How do you get a grip on a protein surface made largely of positive charges and small polar groups? Arginine, lysine, serine and threonine are all comfortable in water, and a binder has to repay them for the water it displaces. That is the problem posed by our target, a DUF370 domain-containing protein from Bacillales. Whatever I say about binding comes from computed structures and outcomes, with nothing measured at the bench.

Here is the target sequence: MYVDVGFSNYVEANKIVTISRPDSSPIRRMAQKAKEEGRYIDLTQGKKTRSVIVSSDQKGTIIIGSAVQTSTIISRLDRARAKYDSASIGEIKTLELIGEGSSEQ

And here is our starting design, a 93-residue minibinder: ETYLEIFLRLARRLSGGSRRLLTAFFGDARNLIEDESSTVEDLITFFYDVREALEDELEKAPNEREAEIIREILEILPKLKKEAVEKAEARAQ

Co-folded model of the target and the binder:
Amino acid sequence: MYVDVGFSNYVEANKIVTISRPDSSPIRRMAQKAKEEGRYIDLTQGKKTRSVIVSSDQKGTIIIGSAVQTSTIISRLDRARAKYDSASIGEIKTLELIGEGSSEQ
Amino acid sequence: ETYLEIFLRLARRLSGGSRRLLTAFFGDARNLIEDESSTVEDLITFFYDVREALEDELEKAPNEREAEIIREILEILPKLKKEAVEKAEARAQ
């Protein structure tokens, strides 16, 4: 399942580790390190970065800068999972807890 | 009382995930509206997603009391959006 993180750029939902605001010092340092290591993807198309997304797979960790607000990304993720969980008993409440605490995490 | 304050007051009457999500939307809305670099397009896109999320929360509301609160938020949302867009339009001139 894929989530639009701005301008029809999609990230696989299962590979999203964190969704954070860009303003905290740890997130800024992580993003800068990723830029220096060539692991940062800027998907803002020049607009202000409003979220930082950590994506991870077997090949490693990629950091994504998005112009989309963290609350918006979480709601899009919840919607995507709800559509597919209708065929199963999947729960989206765990992601809603993360989404509400995104400014706190 | 501003429409943004009404949004938060109504969101706080919800429970569980709906309250948490809509409180997060309130914070992002406030930041986006107050940010002078925000464009009309930014606001339209953001409020479109807020409306979509509210309709999802309405569909899965656990009882009629919470559904009615979400409907009240949906009623004020266009007014909040209009106010925000007008502010951004004034900045673009």
């Amino acid at each position: 399942m894929y989530v639009d993180v701005g301008f029809s750029n999609y990230v696989e939902a299962n590979k999203i580790v964190t969704i954070s605001r860009p303003d905290s010092s740890p997130i800024r340092r992580m993003a800068q390190k990723a830029k220096e290591e060539g692991r940062y993807i800027d998907l803002t198309q020049g607009k202000k970065t409003r979220s930082v997304i950590v994506s991870s797979d077997q090949k490693g960790t990629i950091i994504i800068g998005s112009a989309v607000q963290t609350s918006t990304i979480i709601s899009r993720l919840d919607r995507a999972r709800a559509k597919y969980d209708s065929a199963s008993i999947g729960e989206i409440k765990t992601l809603e807890l993360i989404g509400e605490g995104s400014s706190e995490q | 009382e501003t429409y943004l304050e009404i949004f938060l007051r109504l969101a706080r009457r919800l429970s569980g995930g709906s309250r948490r999500l809509l409180t997060a939307f309130f914070g992002d809305a406030r930041n986006l509206i107050e940010d002078e670099s925000s464009t009309v397009e930014d606001l339209i896109t953001f409020f479109y997603d807020v409306r979509e999320a509210l309709e999802d929360e309405l569909e899965k509301a656990p009882n009629e009391r919470e559904a009615e609160i979400i409907r009240e938020i949906l009623e004020i949302l266009p007014k909040l959006k209009k106010e925000a867009v007008e502010k951004a339009e004034a900045r673009a001139q």

On the target, a helical stretch presents S71, T72, S75, R76 and R79, with loop residues K47, K48 and Q69 and strand residue R50 completing much of the site. The binder meets it with its second and third helices and the loop between them. Every change is made to the binder and compared with the best design so far, which I call the baseline.

We begin with D49N, in the third helix, and it comes out ahead in the prediction. The aspartate rests against the target's T72 and forms a salt bridge with R76. Asparagine keeps only the T72 contact, and the binder's E52 also loses a backbone hydrogen bond with R79. Those losses don't explain the gain, but N49 enters the baseline.

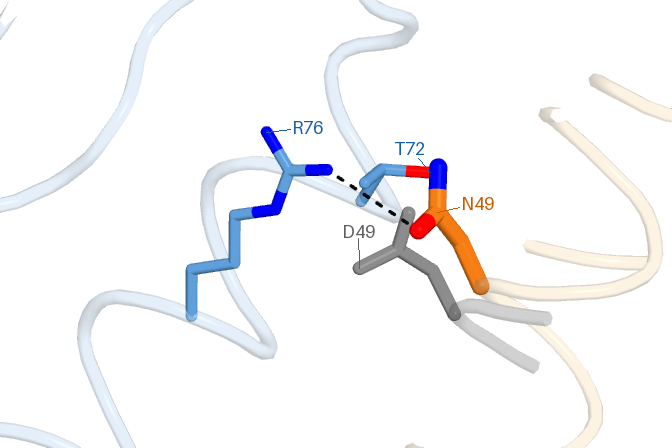
D49N beside the target's T72 and R76, with the old side chain in gray, the new one in orange and target residues in blue. In every panel, a dashed line is a polar contact in that particular model; some don't hold up in repeat predictions, and the text doesn't count them.

With D42E, in the same helix, computed binding stays about level. The longer acid trades the target's K47 for R50, while the binder's L32 settles against R50 and Q69 and its S37 hydrogen bonds to K48. It looks like an even exchange, and we keep D42.

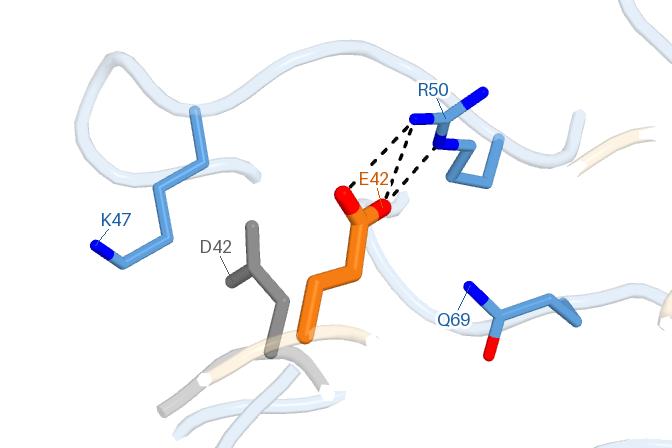
D42E with the target's K47, R50 and Q69.

D28S, in the second helix, is predicted to weaken binding sharply. The aspartate lies against the target's Q69 and hydrogen bonds to both the side chain and the backbone of S71. With serine, no reliable complex emerges. Presumably a short, neutral hydroxyl cannot do the work of that carboxylate, so D28 stays.

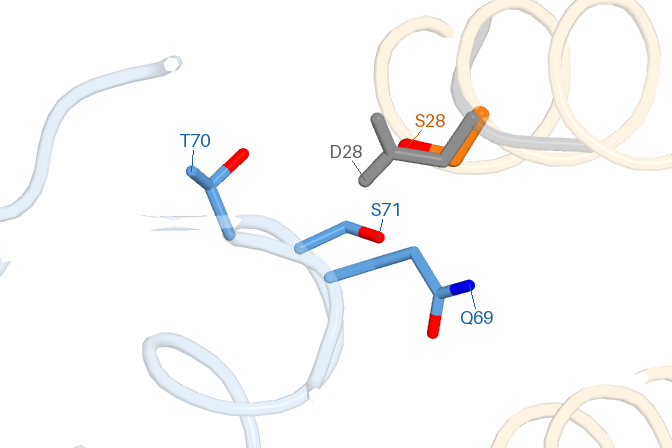
D28S laid onto the earlier pose, by the target's Q69, T70 and S71.

T2S makes no real difference in silico. Neither side chain at this end of the binder keeps contact with the target, and the baseline stands.

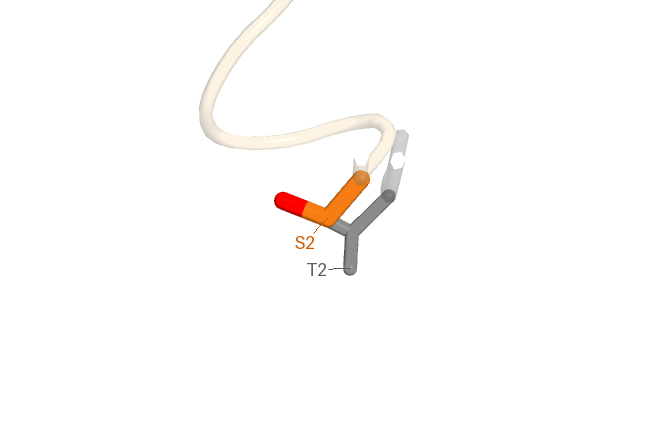
T2S, with no target residue near enough to draw.

A24N, in the second helix, falls far behind in the prediction. Alanine sits snugly against the target's S71, whereas asparagine only grazes S71 and R21. I infer that the spot suits a small methyl group better than a larger amide. We keep alanine.

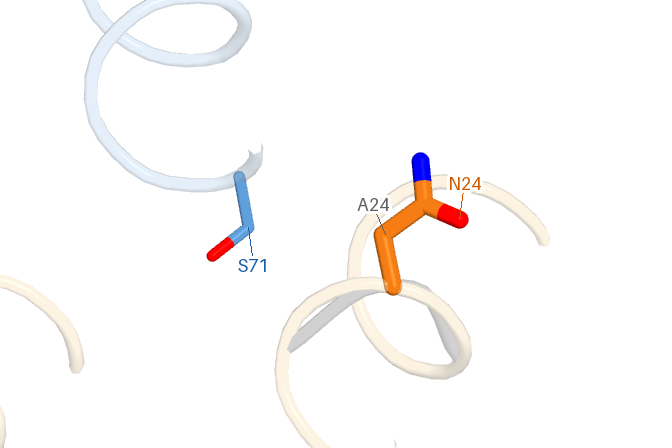
A24N near the target's S71, with the old binder laid onto the new pose.

Next door, F25Y makes computed binding go down. Both rings lie across the target's S71, T72 and S75, and tyrosine even adds a hydrogen bond to T72. The contacts don't account for the loss, though they remind us that an extra hydrogen bond need not pay. Tyrosine is dropped.

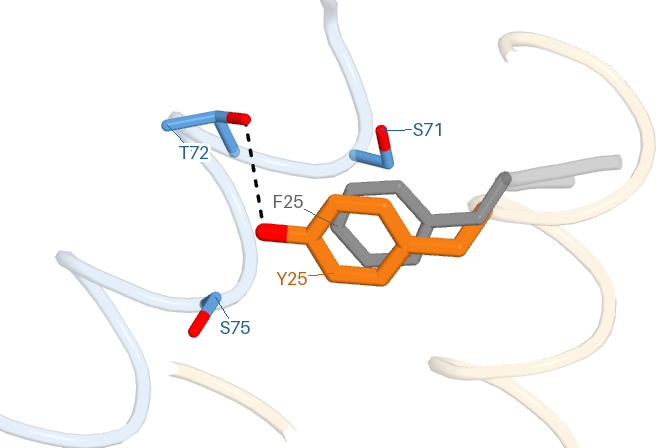
F25Y against the target's S71, T72 and S75.

L21T, also in the second helix, underperforms badly in silico. Leucine reaches the target's I74 and S75; the shorter, more polar threonine holds on to neither. The binder shifts, and its D56 loses a salt bridge with R79. Leucine's nonpolar reach may help seat the helix, and it remains.

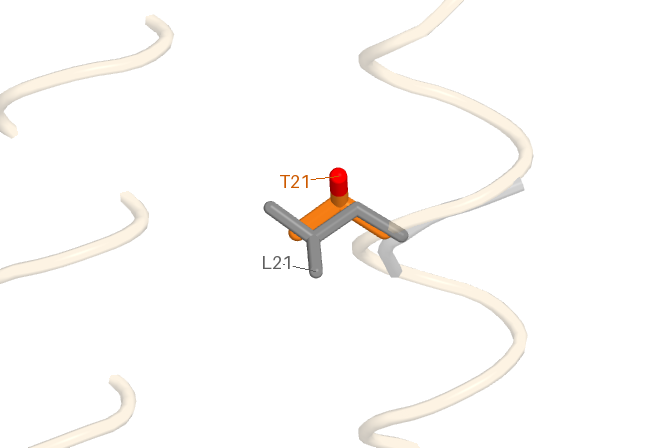
L21T, with the old binder laid onto the new pose and no target residue near enough to draw.

For L32P+S38T+D42A, computed binding drops steeply. In the baseline, L32 brushes the target's R50 and Q69, S38 hydrogen bonds to R50, and D42 pairs with K47. The variant has no dependable docking. Proline could disrupt the second helix and alanine removes a charge, but we cannot apportion blame. None is kept.

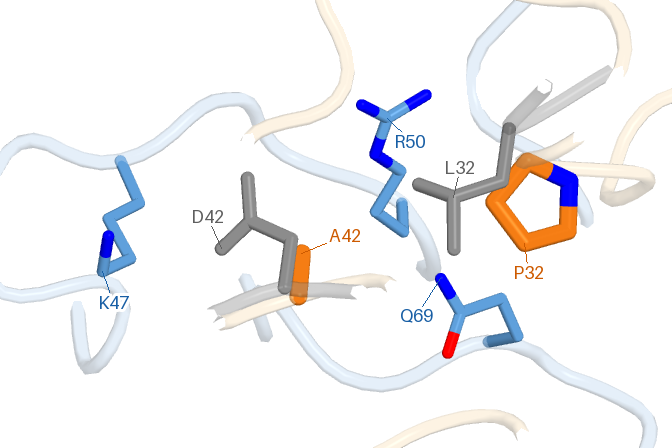
D42A and L32P laid onto the earlier pose, near the target's K47, R50 and Q69.

N31E, in the second helix, is predicted to strengthen binding. Asparagine only skims the target's R21, while glutamate forms salt bridges with R21 and R50. It also comes near the target's negative D23, but attraction to the arginines apparently outweighs that repulsion. E31 joins N49 in the baseline.

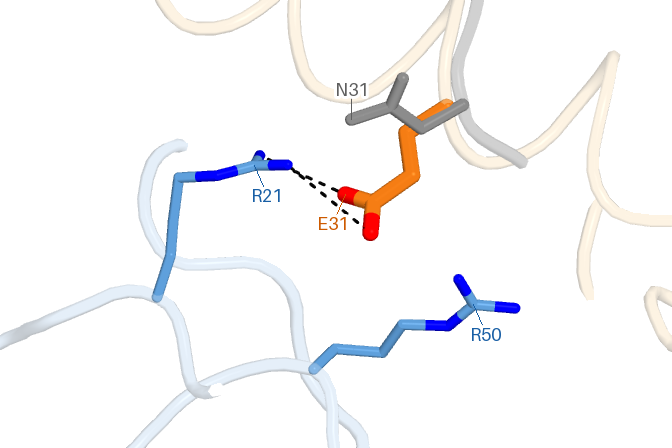
N31E with the target's R21 and R50.

S37P+S38N+N49T comes out far behind in the prediction. Beforehand, S37 lightly meets the target's K48 and R50, S38 hydrogen bonds to R50, and N49 leans on T72. Afterwards, the binder cannot be placed with confidence. Reshaping the loop could be responsible, though no change is isolated, and all are discarded.

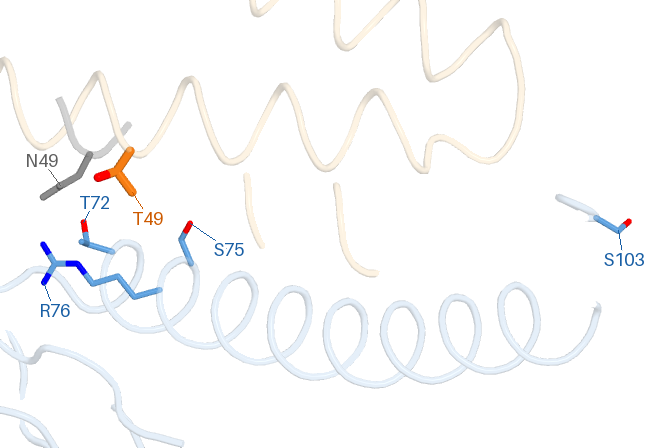
N49T near the target's T72, S75 and R76.

S37D, in that loop, leaves computed binding essentially unchanged. Serine's contact with the target's K48 and R50 is faint, and aspartate finds no steady partner. An acid near basic residues evidently isn't enough, so serine stays.

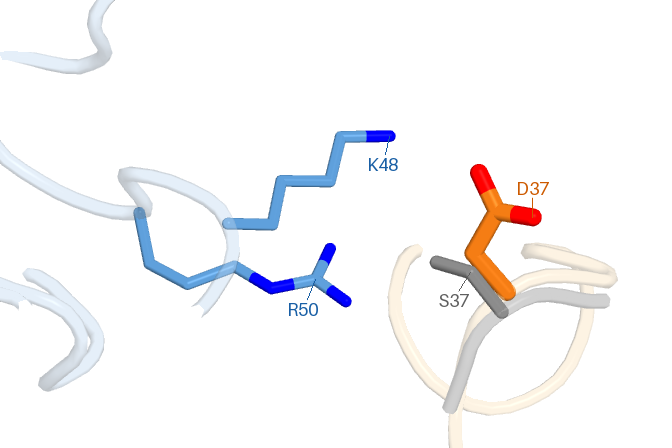
S37D near the target's K48 and R50.

S37D+V40A+D42E is also about a draw in the prediction. This time D37 does pair with the target's K48, and E42 leaves K47 for a salt bridge with R50 and a hydrogen bond to Q69. The binder's D28 and L32 gain close contacts, while position 40 stays clear of the target. The interface looks busier without any predicted benefit, and the baseline holds.

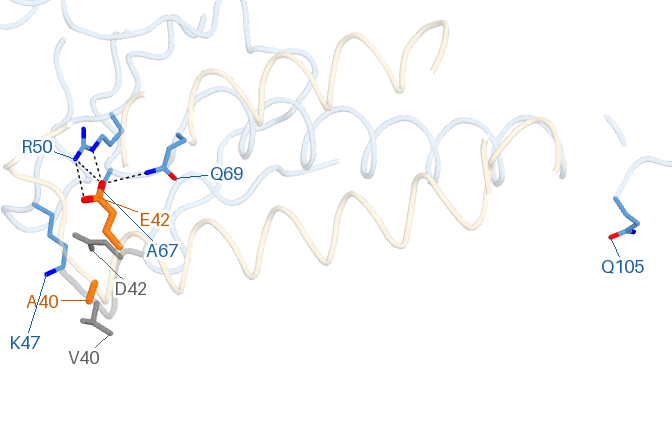
D42E and V40A, with target residues including K47, R50 and Q69.

L21Y+D28L+N49D sends computed binding far down. In the baseline, L21 touches the target's S75, N49 touches T72, and D28 now pairs with R21 while hydrogen bonding to T70 and S71. The variant yields no trustworthy complex. Leucine can make none of D28's polar bonds, which makes it my suspect, although the other changes may contribute. We carry nothing forward.

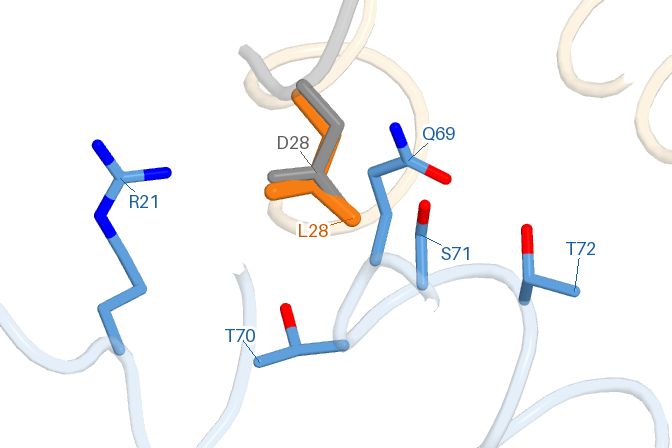
D28L laid onto the earlier pose, among the target's R21, Q69, T70, S71 and T72.

D28W+D35H+E52R underperforms by a wide margin in silico, with no convincing placement of the binder. Bulky tryptophan replaces the D28 carboxylate, histidine replaces the acid pairing with the target's K48 and R50, and arginine brings positive charge to where E52 grazes R79. Any of these could hurt on so basic a surface, and the set is rejected.

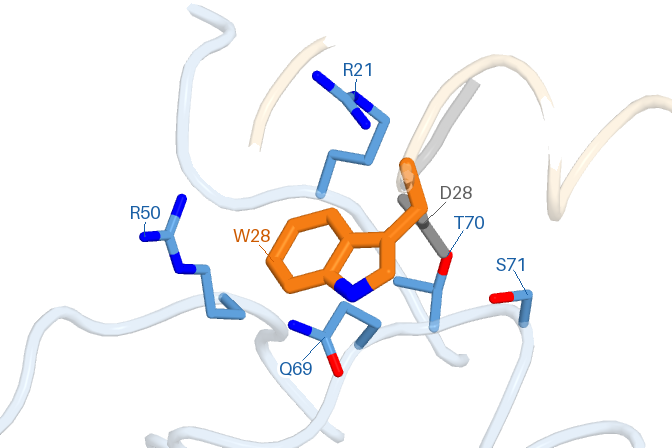
D28W laid onto the earlier pose, near the target's R21, R50, Q69, T70 and S71.

E31F is predicted to weaken binding greatly. The ring rests against the target's R21 but gives up glutamate's salt bridges with R21 and R50. A new pairing of the binder's D42 with R50 doesn't compensate. Together with the asparagine comparison, this suggests that charge is what counts at position 31, and E31 stays.

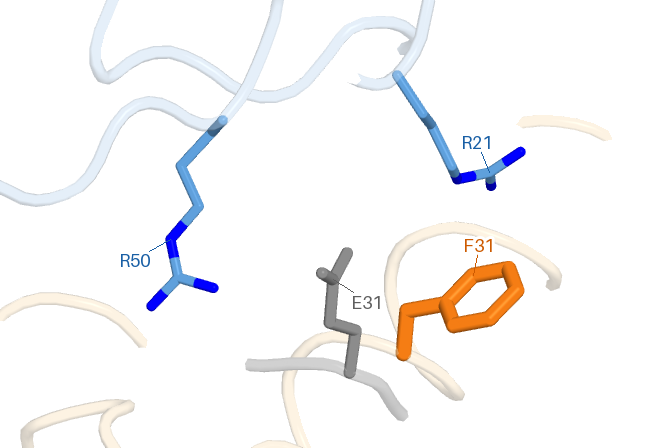
E31F with the target's R21 and R50.

F25Q+N49D+D56Q outperforms the baseline in silico. The binder shifts, and Q25 only brushes the target's S71, where phenylalanine covered S71, T72 and S75. The restored D49 keeps T72 and forms salt bridges with R76 and R79. Q56 exchanges a salt bridge with R79 for close contact with that arginine and a hydrogen bond to the backbone of D78. The binder's E52 also settles against R79, while D28 loses its hydrogen bond to T70.

Recall that asparagine was preferred at position 49 earlier, so the best residue there may depend on its neighbors and the pose. No single change can take the credit, and all three enter the baseline.

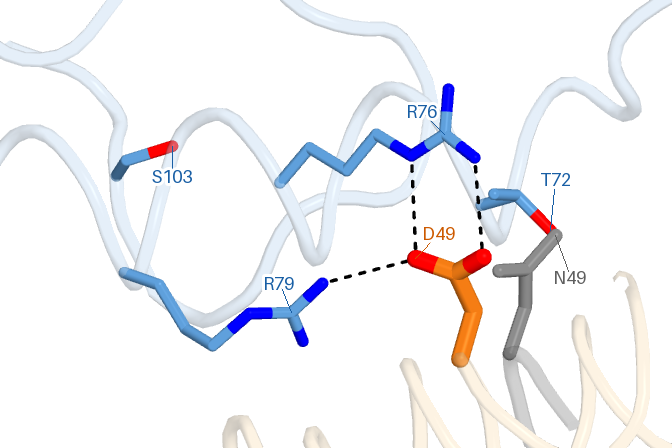
N49D with the target's T72, R76 and R79.

D28Q comes out far behind in the prediction. Aspartate pairs with the target's R21, lies against Q69 and hydrogen bonds to S71; with glutamine, the complex can no longer be modelled reliably. An amide can hydrogen bond, but it is neutral and here sits on a longer chain, so charge, fit or both probably matter. D28 remains.

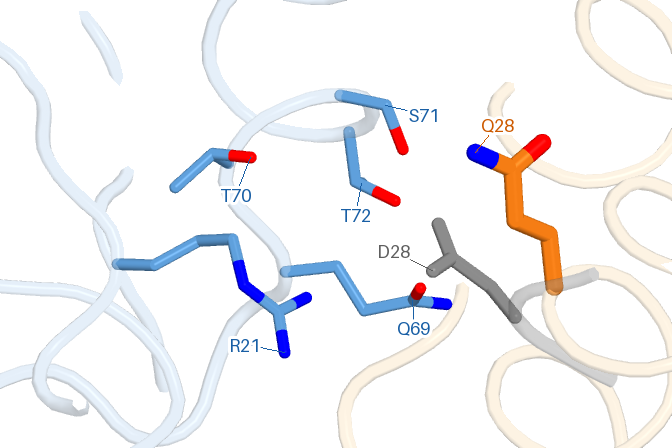
D28Q laid onto the earlier pose, among the target's R21, Q69, T70, S71 and T72.

Our best design overall therefore carries F25Q+N31E+D56Q, with position 49 back at aspartate. It has a confidently modelled interface and comes out far ahead of the start in the prediction.

Its sequence is: ETYLEIFLRLARRLSGGSRRLLTAQFGDARELIEDESSTVEDLITFFYDVREALEQELEKAPNEREAEIIREILEILPKLKKEAVEKAEARAQ

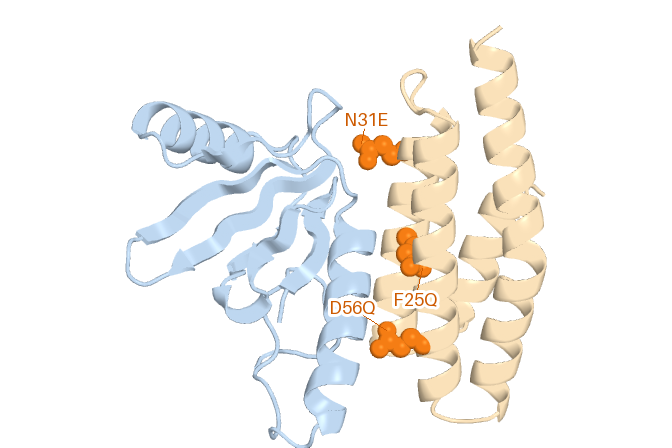
The final complex, with the target pale blue, the binder pale orange and side chains that differ from the start as orange spheres.

So what does this target want? The predictions favor well-placed acids, above all the binder's D28 at the target's S71 and R21, and E31 facing R21. Around them, the binder's D35, S38 and D42 supply acidic or hydroxyl partners for K47, K48 and R50, while nonpolar L32 and F46 rest against R50 and Q69, though these contributions are less well isolated. At the target's R76 and R79, the favored arrangement is D49, E52 and neutral Q56, in combination with Q25.

The predictions also favor keeping leucine over threonine at binder position 21 and a small alanine at 24. They argue against replacing D28, putting an aromatic ring at 31 or tyrosine at 25, and, more tentatively, introducing proline at 32 or 37. Further charge pairs around positions 37 and 42 bring no predicted gain, so on this surface, where an acid sits appears to matter more than how many we add.